# Mutating a minibinder against 3-hydroxyanthranilate 3,4-dioxygenase

The binder covers a varied stretch of 3-hydroxyanthranilate 3,4-dioxygenase: a partly charged helix near the N-terminus, the loop and strand that follow it, and a pocket with polar strand residues on one side and hydrophobic helical residues on the other. The 79-residue minibinder meets this surface with its second and third helices and a short C-terminal loop. All structures and binding effects here are computed, and none is measured.

Target sequence: MLTYGAPFNFPRWIDEHAHLLKPPVGNRQVWQDSDFIVTVVGGPNHRTDYHDDPLEEFFYQLRGNAYLNLWVDGRRERADLKEGDIFLLPPHVRHSPQRPEAGSACLVIERQRPAGMLDGFEWYCDACGHLVHRVEVQLKSIVTDLPPLFESFYASEDKRRCPHCGQVHPGRAA

Starting binder: SEFIARQDEVLEELKELNENGEYEALKKLFNKAEDEGLVPKRRELLEEGDEEGIAELDDMKEKMIDVVGEPLKYESYFH

Folding the sequences together gives this model.
Amino acid sequence: MLTYGAPFNFPRWIDEHAHLLKPPVGNRQVWQDSDFIVTVVGGPNHRTDYHDDPLEEFFYQLRGNAYLNLWVDGRRERADLKEGDIFLLPPHVRHSPQRPEAGSACLVIERQRPAGMLDGFEWYCDACGHLVHRVEVQLKSIVTDLPPLFESFYASEDKRRCPHCGQVHPGRAA
Amino acid sequence: SEFIARQDEVLEELKELNENGEYEALKKLFNKAEDEGLVPKRRELLEEGDEEGIAELDDMKEKMIDVVGEPLKYESYFH
């Protein structure tokens, strides 16, 4: 039995889901309840958080351009995802995807996290670069697990205060 | 499909799940309604040239997005 259905034309699938590849939803997971987590991500969308994924993430920028803000060897770096680019992100490299273009589409492949393997979400000070806040989560359901994490940070000036320089992080991108 | 025949009922069920904070169930119902109902129906209507049918279907899709958009937006924070 083909649990996930027959092969299908991916460009047509992307066109048929364009209404979801933009705000407010922003993305569409291709198959449900699968070992590979295969998602198409649209735009526009900008982030202030950095993700600490304990596993690899694969990127294929199918349409339009995006970029990842990274921390690499203690420095802020940028990895461009130009249309047609692929990229394999190592575990634990902090990344903040920035997707400025409406109509853009990026294929992202990840793995299910085994029990005990946590994701981290972090914010860094715009003034001095120091870690402002980190939360770890056993990620089972994005729609259940992430909203309280992000909303708690946004709602709290104390959590947003840089412990090094005192600058209050703006929270949500403007 | 049954989702097309029941689309008003599905919309109301999505509203209830959202109001109750049942976001995983919300996601599953929405994904099923899209994949088994709205997407294949729109393809059929396009092949038939049924512009009025497409407009009605697209209106329903926007109503569903108005309900699910806030709870589902955090999937874009993950990627």

Each mutant is built from, and compared with, the best design so far, called the reference. Mutations always refer to the binder.

## K61I

On assessment, the K61I mutant is predicted to outperform the starting design. Both the lysine and the isoleucine at this helix 3 position rest against target H19, so a plausible reason is that a compact, uncharged side chain suits the histidine ring better. Binder K27, K28 and D35 also gain polar links to target Q29, D33 and H17, respectively, which may contribute. This mutant becomes the reference.

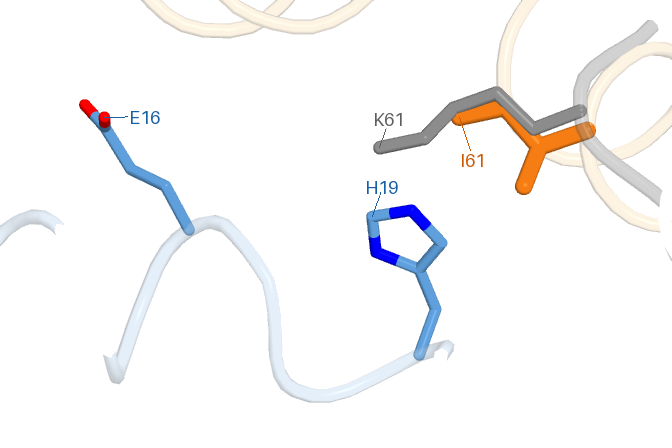
K61I beside target E16 and H19, with the old side chain gray, the new one orange and target residues blue. Only one of the repeated predictions is pictured each time, with dashes for its possible hydrogen bonds; the text follows the consensus of the predictions, so the two can differ.

## E34V/V39H

From what the model says, E34V/V39H likely has no effect on binding. On helix 2, binder E34 hydrogen-bonds to target H19 and lies against H19 and L20, whereas valine only grazes target R28. Histidine at 39 keeps the valine's contacts with target E16 and H17. Some polar links disappear elsewhere, but new contacts from binder E24 and L72 may offset the losses. The reference is unchanged.

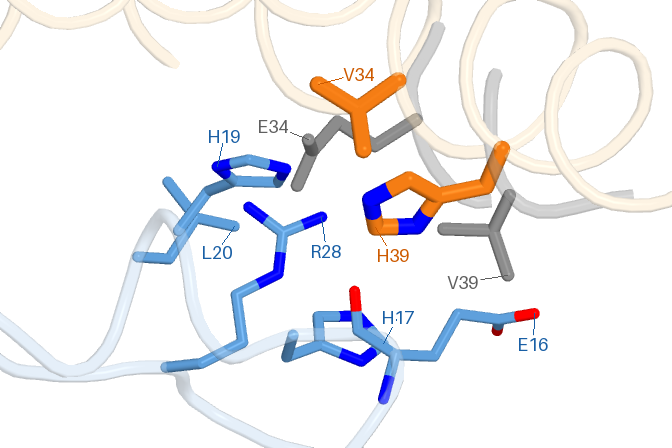
V39H and E34V with target E16, H17, H19, L20 and R28.

## K28R/R43E

If K28R/R43E is made, predicted binding is comparable to that of the reference. Arginine at binder position 28 preserves the salt bridge to target D33. Farther along helix 2, binder R43 pairs with target E16 but sits near the positive target R12. Glutamate gives up both the attraction and the repulsion, and lies against the like-charged E16. That this costs so little suggests the original salt bridge is dispensable. Neither mutation is kept.

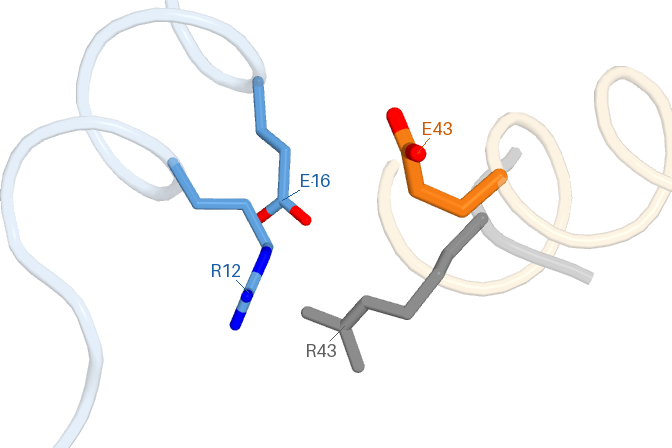
R43E with target R12 and E16.

## R43W

If you make R43W in this binder, predicted binding goes down sharply. The arginine bridges to target E16 and touches R12, but the mutant cannot be placed reliably on the target, so its contacts are unknown. Since glutamate is tolerated here, the bulky indole is a likelier cause than the missing positive charge. The reference keeps R43.

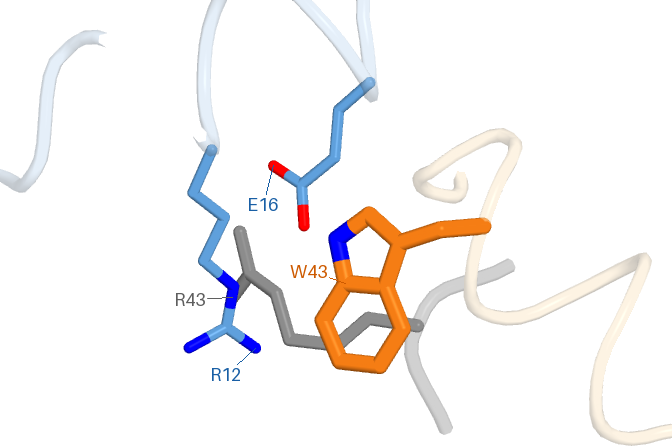
R43W, laid onto the earlier design's pose, with target R12 and E16.

## Y23T/N31Q

If Y23T/N31Q is introduced, binding is expected to stay about the same. Threonine at 23 touches target V143 as tyrosine does. Also on helix 2, the longer glutamine at 31 keeps a hydrogen bond to target R28 and reaches Q32 and the backbone of Q29. Its backbone bond to R28 goes, however, and nonpolar contacts are both gained and lost elsewhere, so the changes may cancel. The reference stands.

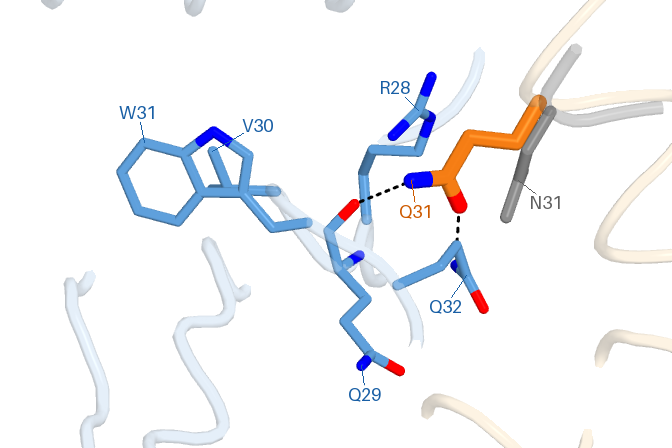
N31Q with the target stretch from R28 to Q32.

## F30H/E75F

With F30H/E75F, the modelled binder appears to bind more tightly. On helix 2, binder F30 leans on target L20, which histidine hardly reaches. On helix 3, binder E75 contacts target I142 and V143, while phenylalanine contacts only I142. These sparser contacts do not explain the gain, and the pair does not reveal which mutation is responsible. Both enter the reference.

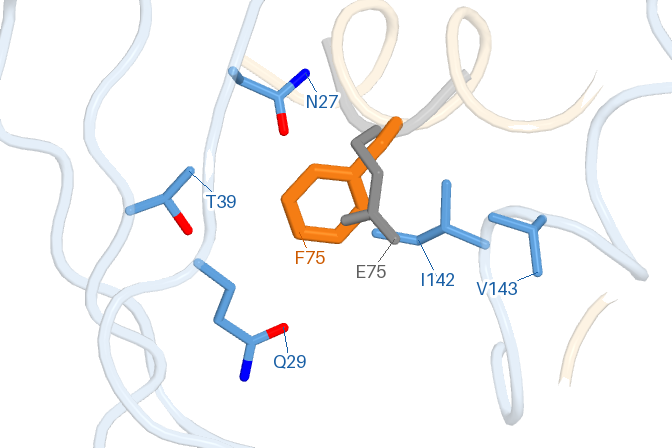
E75F with target N27, Q29, T39, I142 and V143.

## E34K/R43K

Assessed against the reference, E34K/R43K is predicted to underperform by a wide margin. Lysine at 43 retains the salt bridge to target E16. Lysine at 34 still touches target L20, but loses the hydrogen bond to H19 and brings a positive charge near target R28. Binder I65 also loses contact with target H19 and L20. The earlier valine at 34 drops the same hydrogen bond without a net penalty, so repulsion is a reasonable suspect, though it is not isolated. Both mutations are set aside.

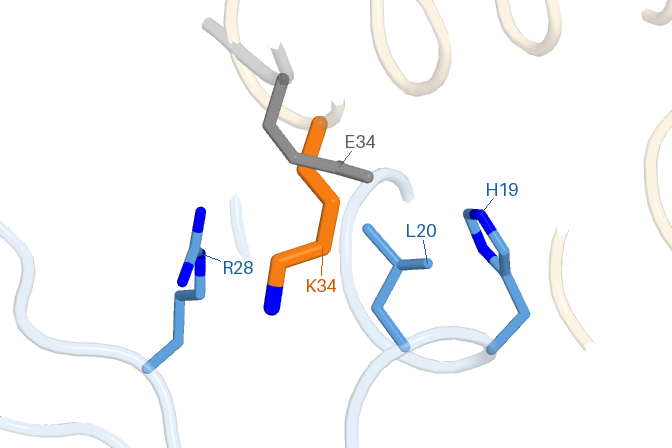
E34K with target H19, L20 and R28.

## S76R/F78M

According to the model, S76R/F78M likely enhances binding. Binder S76, near the end of helix 3, makes a backbone hydrogen bond to target R47. Arginine keeps it, stretches across target P24, V25, G26 and N45, and hydrogen-bonds to N45 and the P24 backbone.

In the binder's terminal loop, methionine at 78 retains the phenylalanine's contacts with target H51, F121, L139 and I142, leaves the charged E110 and R113, and adds L146. A flexible nonpolar chain may fit this hydrophobic wall better than a rigid ring, but either mutation could supply the gain. Both are carried forward.

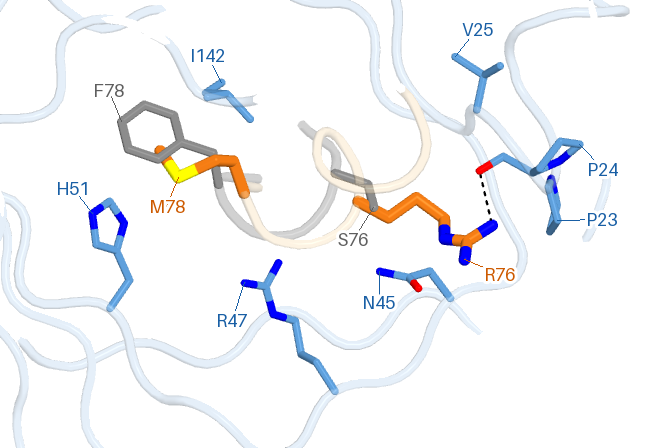
F78M and S76R with target P23, P24, V25, N45, R47, H51 and I142.

## F75E

If F75E is made, restoring the starting residue, computed binding is likely to be comparable. Glutamate keeps the backbone hydrogen bond to target N27 and the contact with V143, while giving up the phenylalanine's packing against N27 and I142. The ring therefore seems to add little here, which hints that F30H matters in the earlier pair. The reference retains F75.

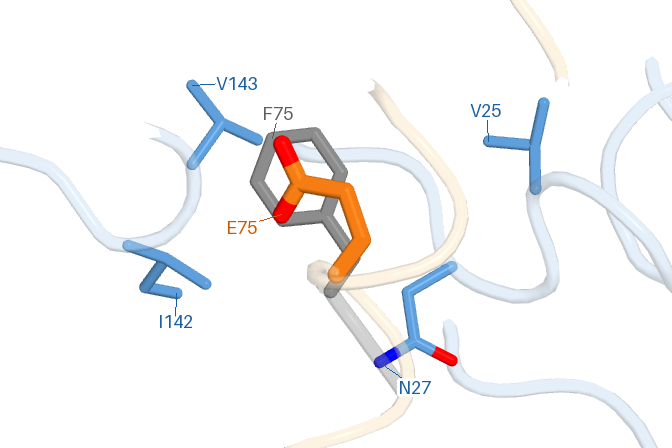
F75E with target V25, N27, I142 and V143.

## I65F/Y74M

If you make I65F/Y74M, modelled binding drops steeply. Both positions lie on helix 3. Binder I65 nestles against target H19, L20 and P24, and the larger phenylalanine trades H19 for V25. Binder Y74 touches target P147 and hydrogen-bonds to E151, whereas methionine touches P147 and I142 but has no hydroxyl to donate that bond. Extra bulk at 65, the lost polar link at 74, or both could be responsible. The mutant is discarded.

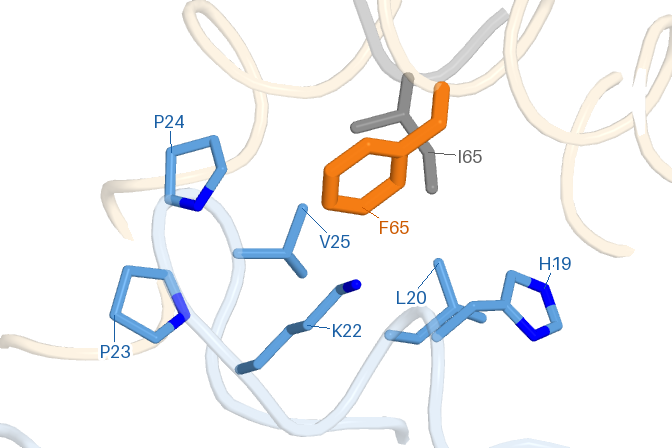
I65F with target H19, L20, K22, P23, P24 and V25.

## F75E/R76S

If F75E/R76S is introduced, binding is predicted to improve. Glutamate at 75 again keeps the backbone bond to target N27 and the V143 contact. Serine at 76 retains only a backbone hydrogen bond to target N45 from the arginine's broad network. Elsewhere, binder K27 gains a hydrogen bond to target Q29, and binder K27 and L72 reach target V143.

Because F75E alone is neutral on the same reference, the gain points to R76S, at least alongside E75. The local contacts do not explain it, although holding a long, charged side chain in place may cost more than it returns. The result also suggests that F78M accounts for the earlier S76R/F78M gain. This mutant becomes the reference.

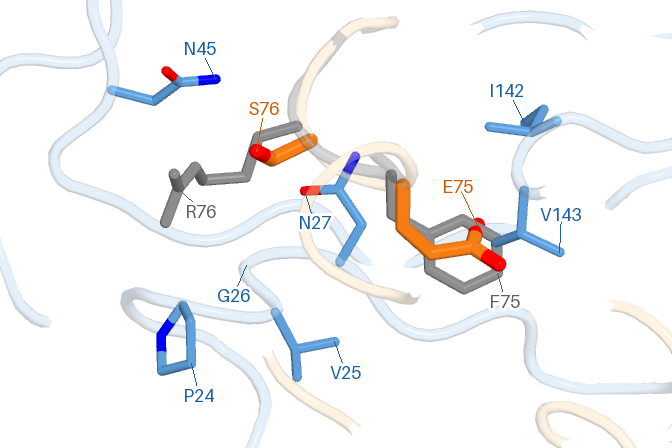
R76S and F75E with target P24, V25, G26, N27, N45, I142 and V143.

## E34A/Y74M

With E34A/Y74M, the binder appears in the model to bind far less tightly. Alanine at 34 loses the glutamate's hold on target H19 and L20 and merely brushes R28. Methionine at 74 spreads over target I142, L146, P147 and F150 but forfeits the hydrogen bond to E151. Y74M is shared with another large loss, while valine at 34 is tolerated in its pair, so suspicion falls on removing the tyrosine, without proof. Neither mutation is kept.

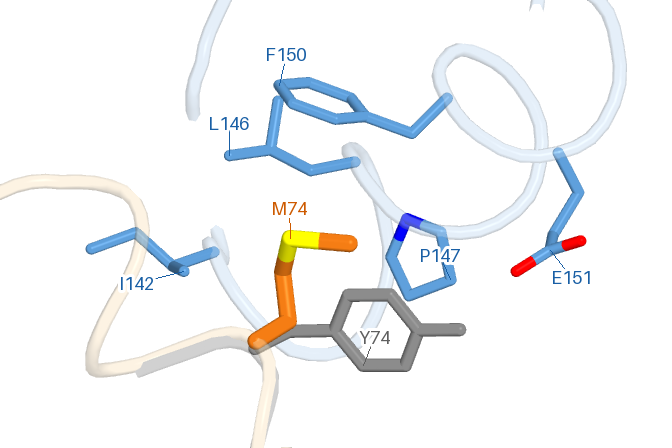
Y74M with target I142, L146, P147, F150 and E151.

## G69D/K73L

On assessment, G69D/K73L is predicted to fall far short of the reference. On helix 3, binder G69 only skims target P24 and V25, and binder K73 lies near the like-charged target R172. Both new side chains press against target P24. Removing a repulsion should help, so the loss may reflect crowding of this target loop or an aspartate placed against nonpolar surface. The reference is unchanged.

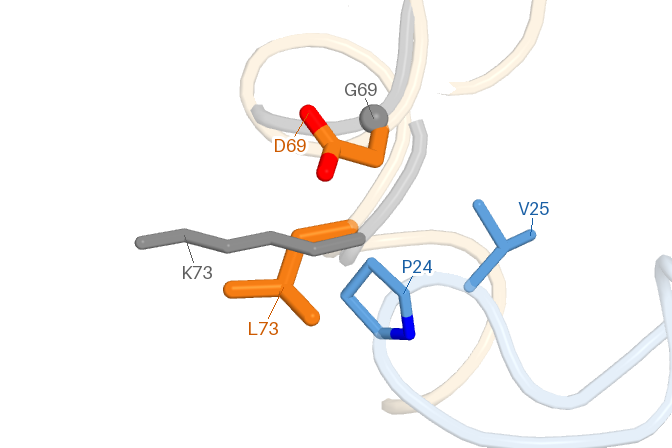
K73L and G69D with target P24 and V25.

## K27S/L72F

From what the model says, K27S/L72F likely diminishes binding greatly. Serine at 27, on helix 2, still touches target V143 but lacks the lysine's hydrogen bond to Q29. On helix 3, binder L72 spans target V25 and V143, while phenylalanine meets only V143. Each mutation removes a link between separate parts of the target surface, which may explain the cost, but their shares are unknown. Both are dropped.

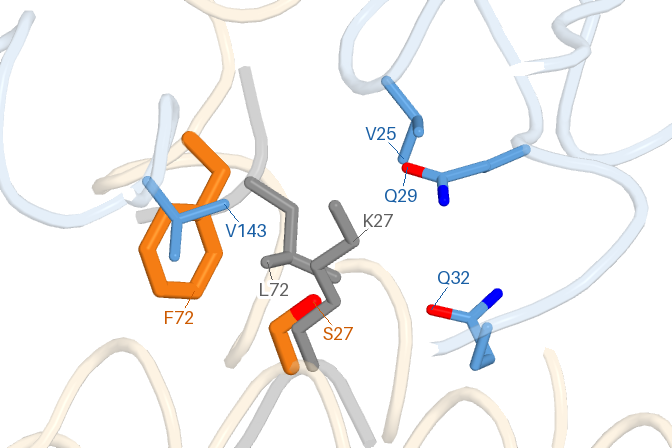
L72F and K27S with target V25, Q29, Q32 and V143.

## V39K

If V39K is made, binding is expected to be poorer. Binder V39, on helix 2, rests against target E16 and H17. Lysine gains a hydrogen bond to H17, but leaves E16 and approaches the positive target R28. The salt bridge from binder K28 to target D33 also disappears. Histidine is tolerated at 39 alongside E34V, so a full positive charge seems a likelier problem than size alone. The reference keeps V39.

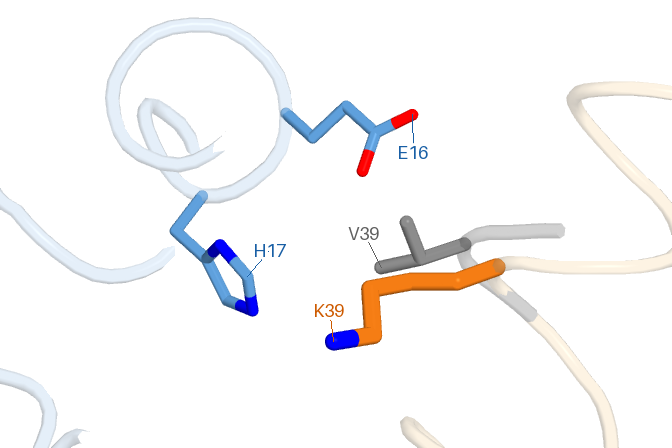
V39K with target E16 and H17.

## The resulting design

The best design overall is the reference reached with F75E/R76S. It differs from the start by F30H/K61I/F78M and is predicted to bind far better, with a confidently modelled interface.

Final binder: SEFIARQDEVLEELKELNENGEYEALKKLHNKAEDEGLVPKRRELLEEGDEEGIAELDDMIEKMIDVVGEPLKYESYMH

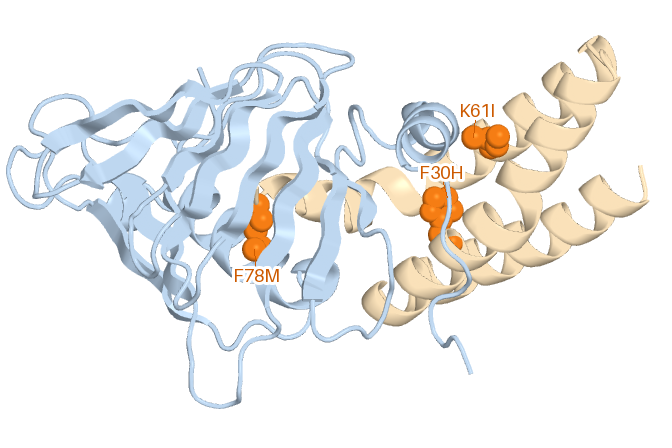
The whole final complex, with the target pale blue, the binder pale orange and the side chains that differ from the start as orange spheres.

## What this target wants from a binder

At the pocket, the predictions favor a flexible hydrophobic residue at binder position 78, facing target F121, L139, I142 and L146, and a small serine at 76. They also favor tyrosine at 74, which both touches target P147 and hydrogen-bonds to E151. Binder Y77 and H79 contact this region too, but are untested. Along helix 3, the favored designs have aliphatic side chains at 61, 65 and 72, covering target H19, L20, P24, V25 and V143, and keep G69 and K73.

On helix 2, the favored pattern is largely polar, with histidine at 30 and valine at 39. Binder K27 pairs with target Q29, a basic residue at 28 with target D33, binder N31 and D35 with target R28, and binder E34 with target H19. Positions 23, 31 and 75 accept the alternatives tried.

The predictions argue against lysine at 34 or 39 near target R28, tryptophan at 43, and added bulk at 65, 69 or 72 beside target P24 and V25. Most of these preferences are inferred from paired mutations, so they are less certain than those from K61I, R43W and V39K.